The target is a protein from the Haloferacaceae annotated as containing a tetrapyrole biosynthesis glutamyl-tRNA reductase dimerisation domain. Its site is a mostly helical surface, where valine, leucine and threonine side chains lie among acidic residues, amides and a lysine.

Target sequence: MTDLSPDVHAVLTQLLDEAREHVRAGDSETAYELVETGETVTKNKVPAGELKARLLHGWAELPSLVEHDPAVATEYLQSMQRLLDEQSG

The binder is a nanobody of 124 residues, with this starting sequence: QVKLEESGGGSVQTGGSLRLTCAASGRIFSLLPVGWFRQAPGKEREFVSGINGRGGILGYADSVKGRFTISRDNAKNTVDLQMNSLKPEDTAIYYCAATALQKSTLAESDLDYWGQGTQVTVSS

Structure prediction before any mutation:
């Protein structure tokens, strides 16, 4: 069980929600920046372990999905939120 | 990508004023709290002032209260530090830094993005 601080959980949740909203609105440029920021926060603030590795993998996959299949990107962002909630529990 | 660049540094005499600007790139700057930090020669980097994304002031170091004012302009993607009544002990490299964390105080370890720094020199 990863011991993620409430502050880090909250900011990752906000970034995932904002990215999903911008993907739905067709604002891929802002979505890319939110994904990049999510990756930076994850690298800097998530403790080493399975959650960090899985989140980093997700952030890395998202730019291609946003570009090529926004509906899938939206679902992928939701799956990352579920991962975050399950692991930080 | 968020990138930060400081400007406005230079040399002034005791009692003078300088205005530092932290200019940011990107579309999400308004989500990021920003702090100013400074490092004098031979000393650890210290917090000077901070401001959240909505413009709420996160504090000032005791040594600068009443003399320095932090502000932000999200339309211009800038955070400024107005420094008045400067003293020789204010001599340092000043850095702006940003984080996505929403905290009431900013520790150096919280910051994710850092500028390159700008030199401020206050002569007696």

Residues are numbered sequentially along each chain, not by an antibody scheme. All structures and changes in binding described here are computed predictions, not experimental observations.

At the outset, the binder's framework residue Q1 meets target E36. In CDR1, R27 lies along target E29, T30 and E33, and I28 rests on target L34 and T37. In CDR3, L101 contacts target D7, V8 and K45, D110 has a backbone hydrogen bond with target K45, and D112 and Y113 sit against target T40. Each candidate is made from the parent sequence, meaning the best design up to that point.

The first candidate, K103S/D112S/Y113Q, is less likely to bind, by the model. In the parent sequence, D112 forms a hydrogen bond to target N44 and a salt bridge to target K45, Y113 leans on target T40, and K103 grazes target D7. With all three CDR3 positions changed, the binder cannot be placed reliably, and the loss cannot be assigned to any one edit.

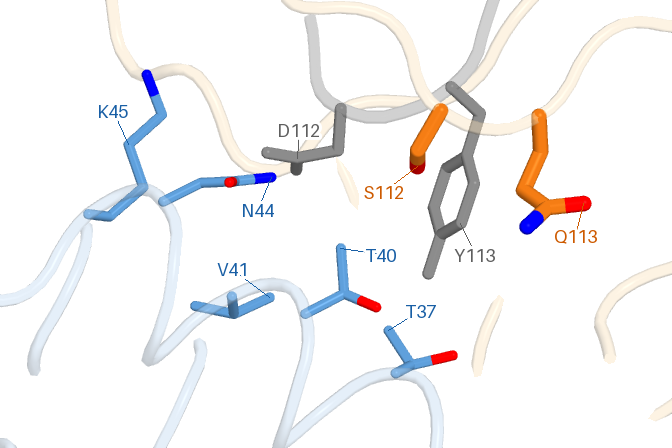
D112S and Y113Q beside target T37, T40, V41, N44 and K45, with old side chains in gray, new ones in orange and target residues in blue. In every panel, a dashed line is a polar contact in that particular model; only those that persist from model to model count as bonds in the text.

A100S, also in CDR3, is predicted to be damaging. The alanine lies just within reach of target V11, T37 and V41, while the serine candidate has no dependable modelled position. A hydroxyl may be costly among these methyl-bearing side chains, where it could lose water without finding a good partner.

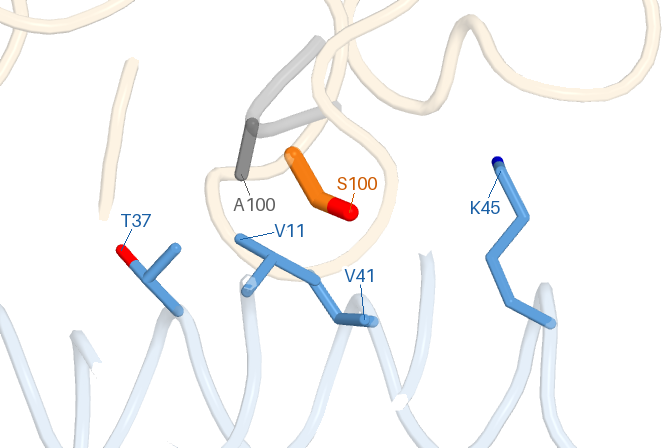
A100S laid onto the parent sequence's pose, with target V11, T37, V41 and K45.

P33Q brings a large predicted gain and enters the parent sequence. Neither proline nor glutamine at this CDR1 position keeps in contact with the target, but in CDR3, K103 acquires a salt bridge to target D7. The effect is presumably indirect: removing the proline ring may let the loops settle differently.

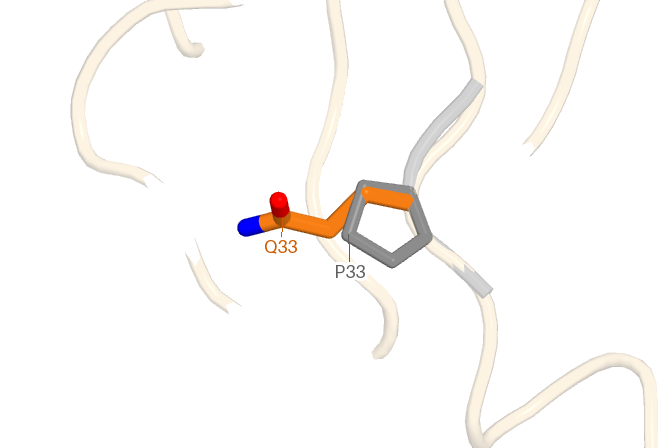
P33Q, with no target residue near enough to be drawn.

With K103G, the nanobody is expected to be a much weaker binder. The lysine's salt bridge to target D7 disappears, and glycine offers no lasting contact in its place. Charge need not be the explanation, since glycine also removes the whole side chain and may loosen the CDR3 backbone.

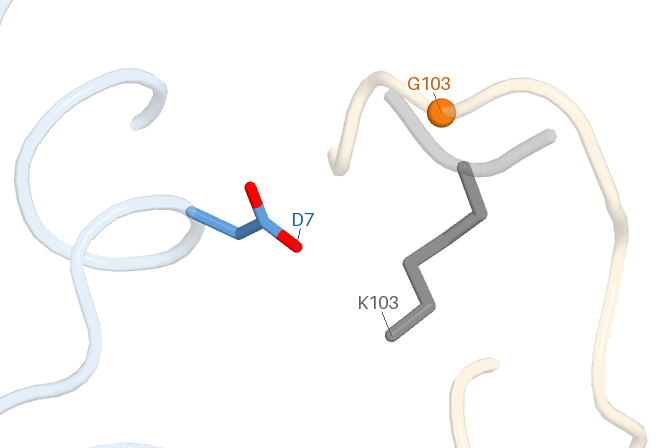
K103G and target D7.

L106F is expected to hurt. This CDR3 position has no persistent contact with the target as either leucine or phenylalanine, so the contacts leave the result unexplained.

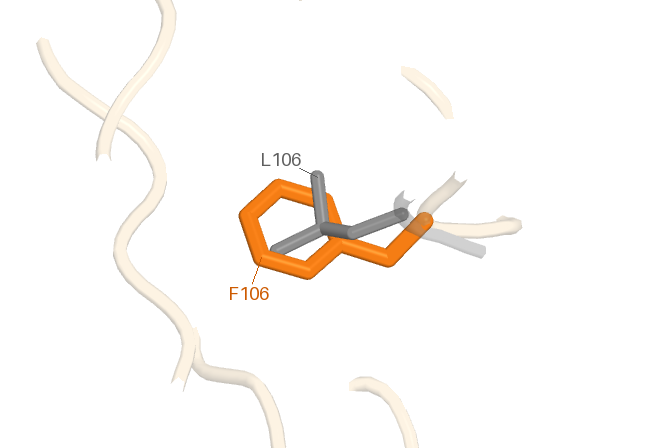
L106F, with no target residue within drawing distance.

The candidate L32F/L111I/D112L is far more likely to bind, by the model, and all three edits are carried forward. In CDR1, F32 reaches target T37, where leucine made no regular contact. Position 111 stays off the target. L112 gives up the aspartate's hydrogen bond to target N44 and salt bridge to target K45, and lies against target T40 and N44.

Elsewhere, D110 takes up a salt bridge with target K45, K103 settles against target D7, and I28 exchanges target T37 for E33. Nonpolar cover for the threonine methyl groups is a plausible source of the gain, though the individual edits are not separated here.

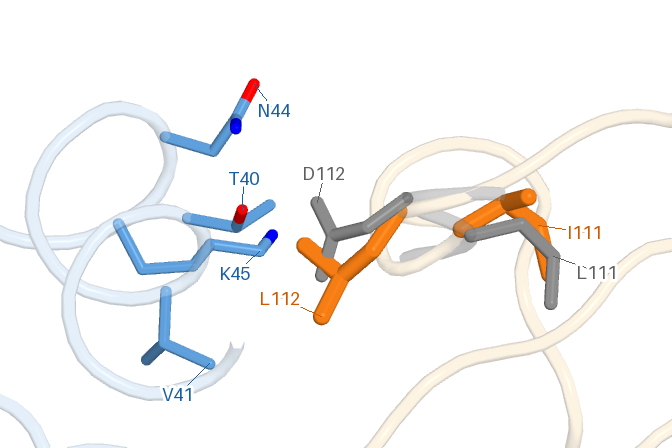
D112L and L111I with target T40, V41, N44 and K45.

Y113L is a predicted loss. The tyrosine both rests on target T40 and hydrogen-bonds to it, whereas leucine fails to hold any contact. Other links go too: the backbone hydrogen bond between Q1 and target E36, and both the L101 contact and the K103 salt bridge with target D7. Hydrophobicity alone seems insufficient here, perhaps because leucine lacks the reach and flat face of a ring.

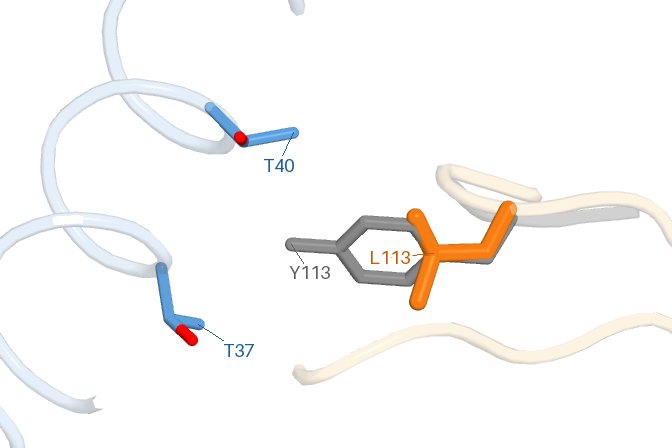
Y113L beside target T37 and T40.

R27G/L31K/D110L is predicted to be severely damaging, and the model finds no convincing complex. In the parent sequence, R27 pairs with target D27 and stretches across target E29, T30 and E33, while D110 pairs with target K45. L31, in CDR1, brushes target Q14 and L34. Removing complementary charges from both loops, along with the arginine's long contact surface, could account for the loss, but the new lysine may contribute as well.

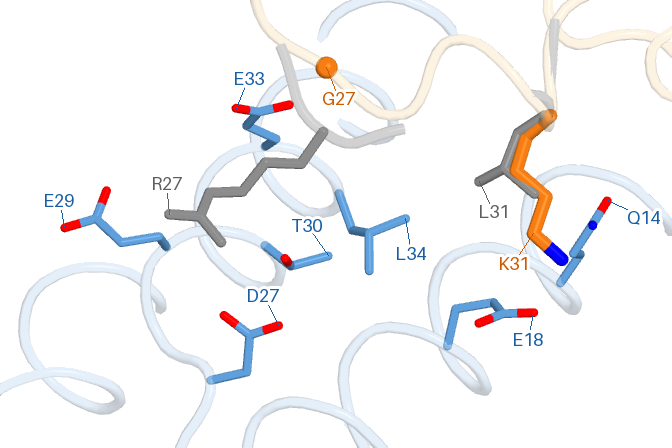
R27G and L31K overlaid on the parent sequence's pose, with target Q14, E18, D27, E29, T30, E33 and L34.

The CDR1 edit G26H makes binding much less likely, by the model. Glycine only skims target E33, while histidine presses against it and hydrogen-bonds to target T37. Its neighbours rearrange: I28 leaves target E33 for H22 and T30, L31 meets target Q14, and R27 loses its salt bridge to target D27. L101 also parts from target D7. A side chain at position 26 apparently disturbs the loop at a cost that the new contacts do not repay.

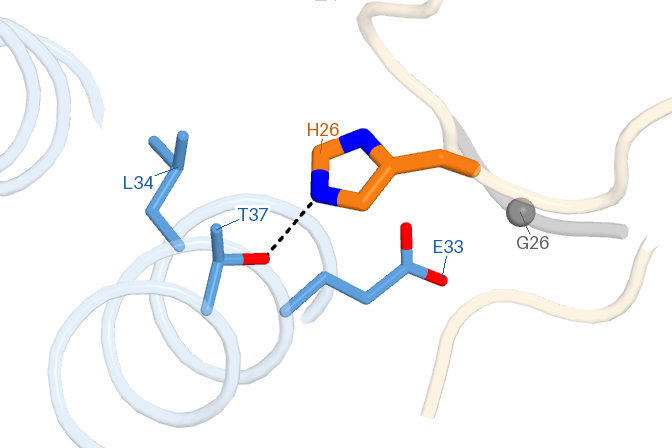
G26H with target E33, L34 and T37.

L31F is predicted to be tolerated, with no clear change, and the parent sequence keeps leucine. The ring lies against target V11, Q14 and L15, where leucine had only glancing contact with target Q14 and L34. Meanwhile L101 loses target D7, and Y113 its hydrogen bond to target T40. The gains and losses may simply cancel.

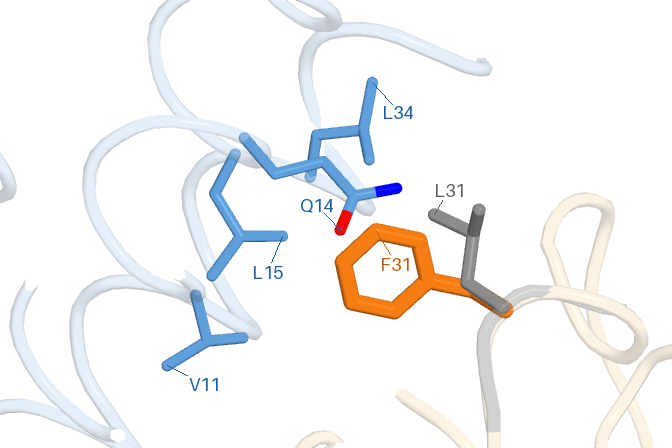
L31F among target V11, Q14, L15 and L34.

K103T leaves predicted binding about the same and is not retained. Lysine lies against target D7 and forms a salt bridge with it, while threonine scarcely reaches it. L101 also loses target V8 and V11, and Y113 its hydrogen bond to target T40. The salt bridge thus looks dispensable in this parent sequence, which suggests that the earlier glycine result owes something to loop flexibility.

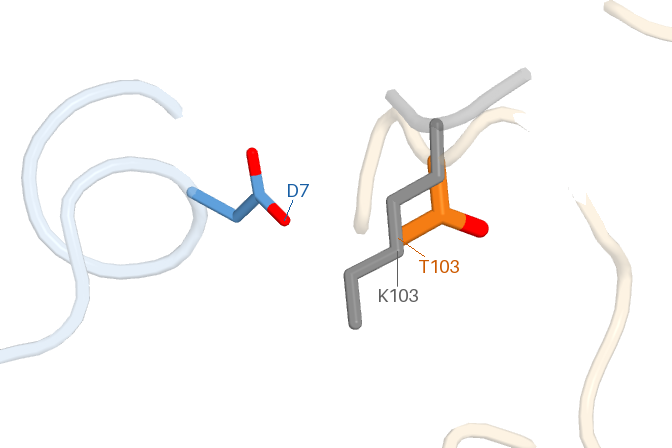
K103T and target D7.

A large predicted loss follows from G26L/R27N/I28F. These edits replace the glycine beside target E33, the arginine that spans the acidic patch around target D27 and E29, and the isoleucine on target E33 and L34. No trustworthy pose remains from which to read new contacts. Given G26H, losing the glycine is one suspect, but either of the other edits could matter as much.

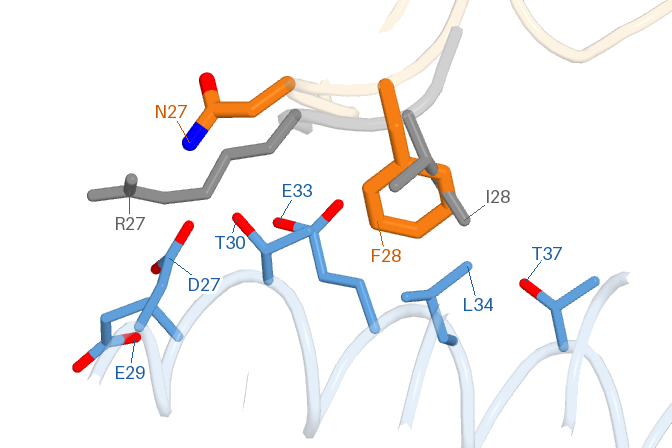
I28F and R27N superimposed on the parent sequence's pose, with target D27, E29, T30, E33, L34 and T37.

Y113W is expected to give a stronger binder, and this candidate becomes the parent sequence. Tryptophan forgoes the tyrosine's hydrogen bond to target T40 but covers both target T37 and T40, about a helical turn apart. The gain comes although the salt bridges from R27 to target D27 and from D110 to target K45 lapse, as does the L101 contact with target D7. Taken with Y113L, this suggests that broad aromatic surface is what suits the position.

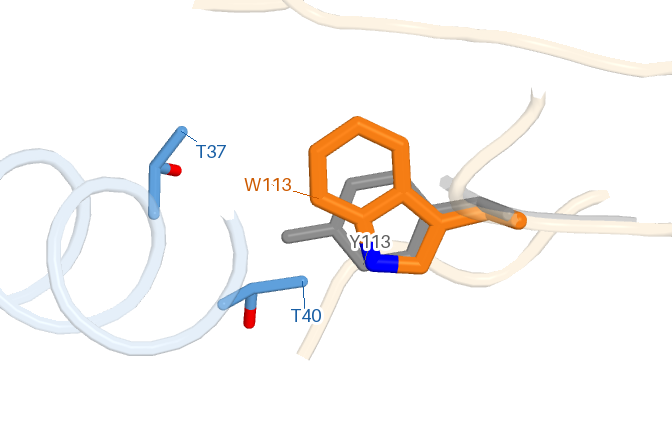
Y113W beside target T37 and T40.

K103G/L112D/W113Y is expected to hurt badly. G103 loses touch with target D7, D112 restores the hydrogen bond to target N44 and salt bridge to target K45 in place of leucine's packing, and Y113 covers target T40 without T37. The other end of the interface shifts as well: R27 lets go of target E29 and E33, while Q1, I28 and L31 find target E33, L15 and Q14, respectively. Since K103G alone was a large predicted loss earlier, the cost of the two reversions is uncertain.

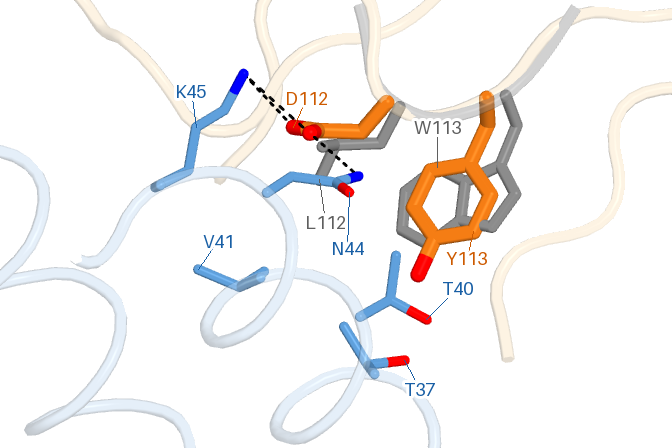
L112D and W113Y with target T37, T40, V41, N44 and K45.

The model rates G26T/A100L/D110E as much less likely to bind. T26 gains a hydrogen bond to target E33, L100 presses on target V11, L15 and T37, and E110 stays at the fringe of target K45, as the aspartate did. However, F32 loses target T37, and I28 moves from target E33 to T37. The larger residue at 100 may crowd out F32, or the threonine may distort CDR1; this candidate cannot distinguish the two.

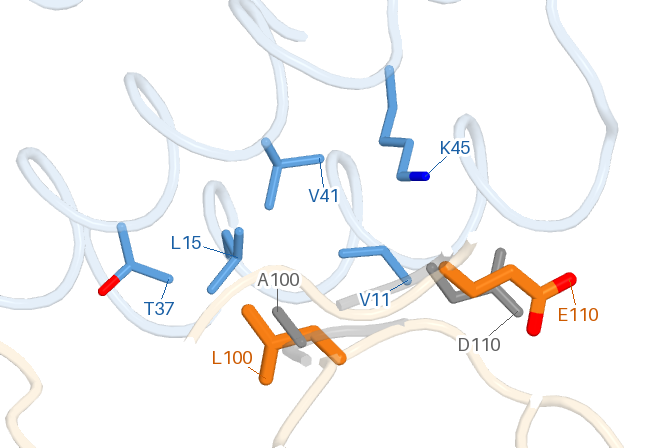
A100L and D110E with target V11, L15, T37, V41 and K45.

L31H is expected to yield a weaker binder. Leucine lightly touches target Q14, E18 and L34, whereas histidine rests on target E18 and hydrogen-bonds to it, and D110 regains its salt bridge to target K45. These added contacts do not explain a loss. One possibility is that stripping water from the polar pair costs more than the bond returns.

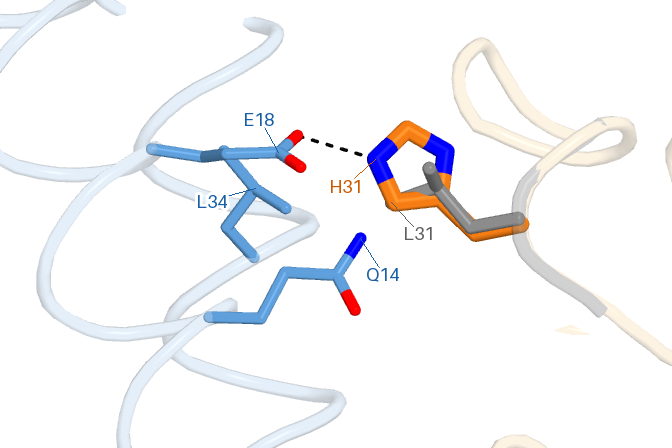
L31H near target Q14, E18 and L34.

For F32S, the prediction is a heavy loss. The phenylalanine ring sits on target T37, and with serine the binder's placement becomes uncertain. A small polar side chain probably leaves that surface uncovered and may also deprive the neighbouring loops of support.

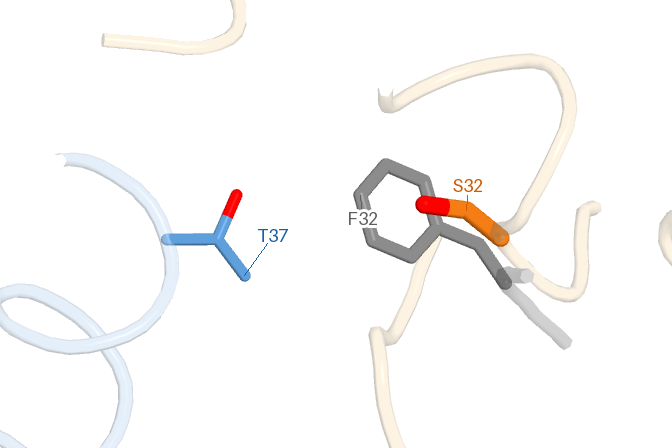
F32S and target T37.

F32W is predicted to be damaging, though less so than serine. Tryptophan keeps the contact with target T37, and D110 recovers its salt bridge to target K45, so the contacts show no obvious defect. The larger ring may fit this space less comfortably than phenylalanine does.

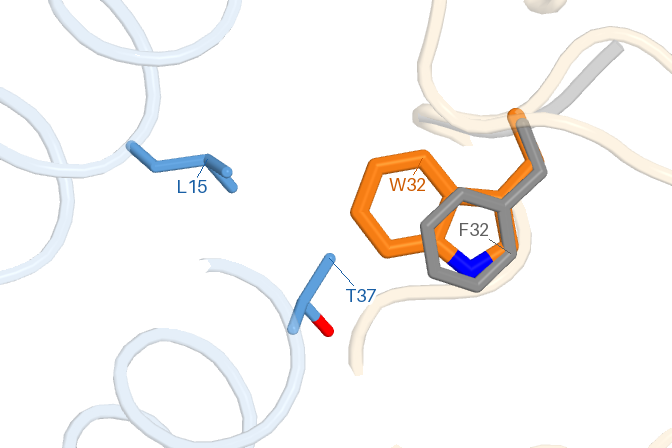
F32W with target L15 and T37.

L31P is expected to weaken binding greatly. Leucine has only marginal contact with target Q14, E18 and L34, yet the proline candidate has no well-defined bound arrangement. The likely cause is in the backbone, where proline restricts rotation and removes an amide hydrogen immediately before F32.

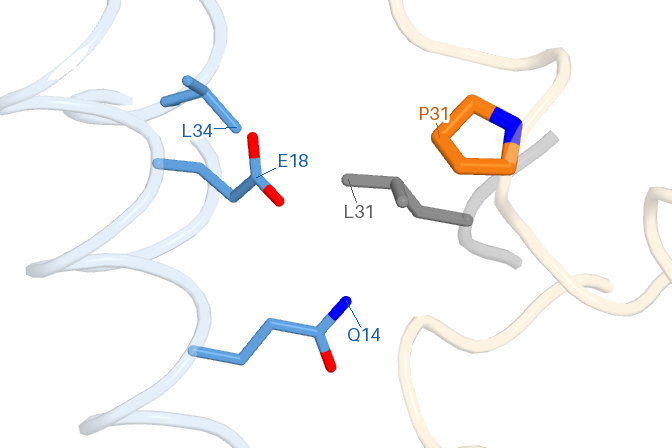
L31P laid onto the parent sequence's pose, with target Q14, E18 and L34.

The best design overall carries L32F/P33Q/L111I/D112L/Y113W. By the model, it is far more likely to bind than the starting nanobody, and its interface is predicted with confidence.

Final sequence: QVKLEESGGGSVQTGGSLRLTCAASGRIFSLFQVGWFRQAPGKEREFVSGINGRGGILGYADSVKGRFTISRDNAKNTVDLQMNSLKPEDTAIYYCAATALQKSTLAESDILWWGQGTQVTVSS

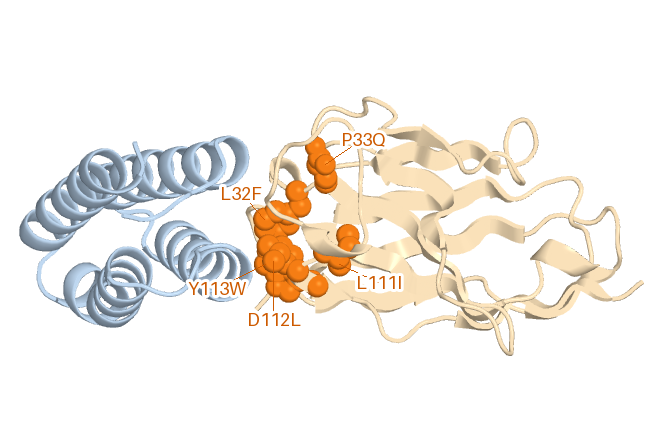
The whole final complex, with the target in pale blue, the binder in pale orange and side chains that differ from the start as orange spheres.

Against this target, the predictions favor nonpolar cover for the helical stretch of target T37, T40 and N44. The binder supplies it with phenylalanine at 32, preferred to both serine and tryptophan, with a broad aromatic ring at 113, and with leucine at 112, whose contribution is never isolated. On one flank, Q1 meets target E36, R27 lies over target E29, T30 and E33, and I28 contacts target E33 and L34. On the other, L101 rests on target V8, V11 and K45, K103 touches target D7, and S109 has a backbone hydrogen bond with target K45. The long basic side chain at 27 and the aliphatic ones at 28 and 101 suit their surroundings, although none is tested alone.

The predictions also favor residues that seem to shape the binder's loops: glycine at 26, a nonpolar leucine or phenylalanine at 31, glutamine over proline at 33, alanine at 100 and leucine over phenylalanine at 106. Position 103 accepts lysine or threonine. They argue against glycine at 103, proline or histidine at 31, serine at 100 and leucine at 113. Added hydrogen bonds and salt bridges are a poor guide to predicted binding at this site, where well-fitted packing and the loop shapes that support it appear to count for more.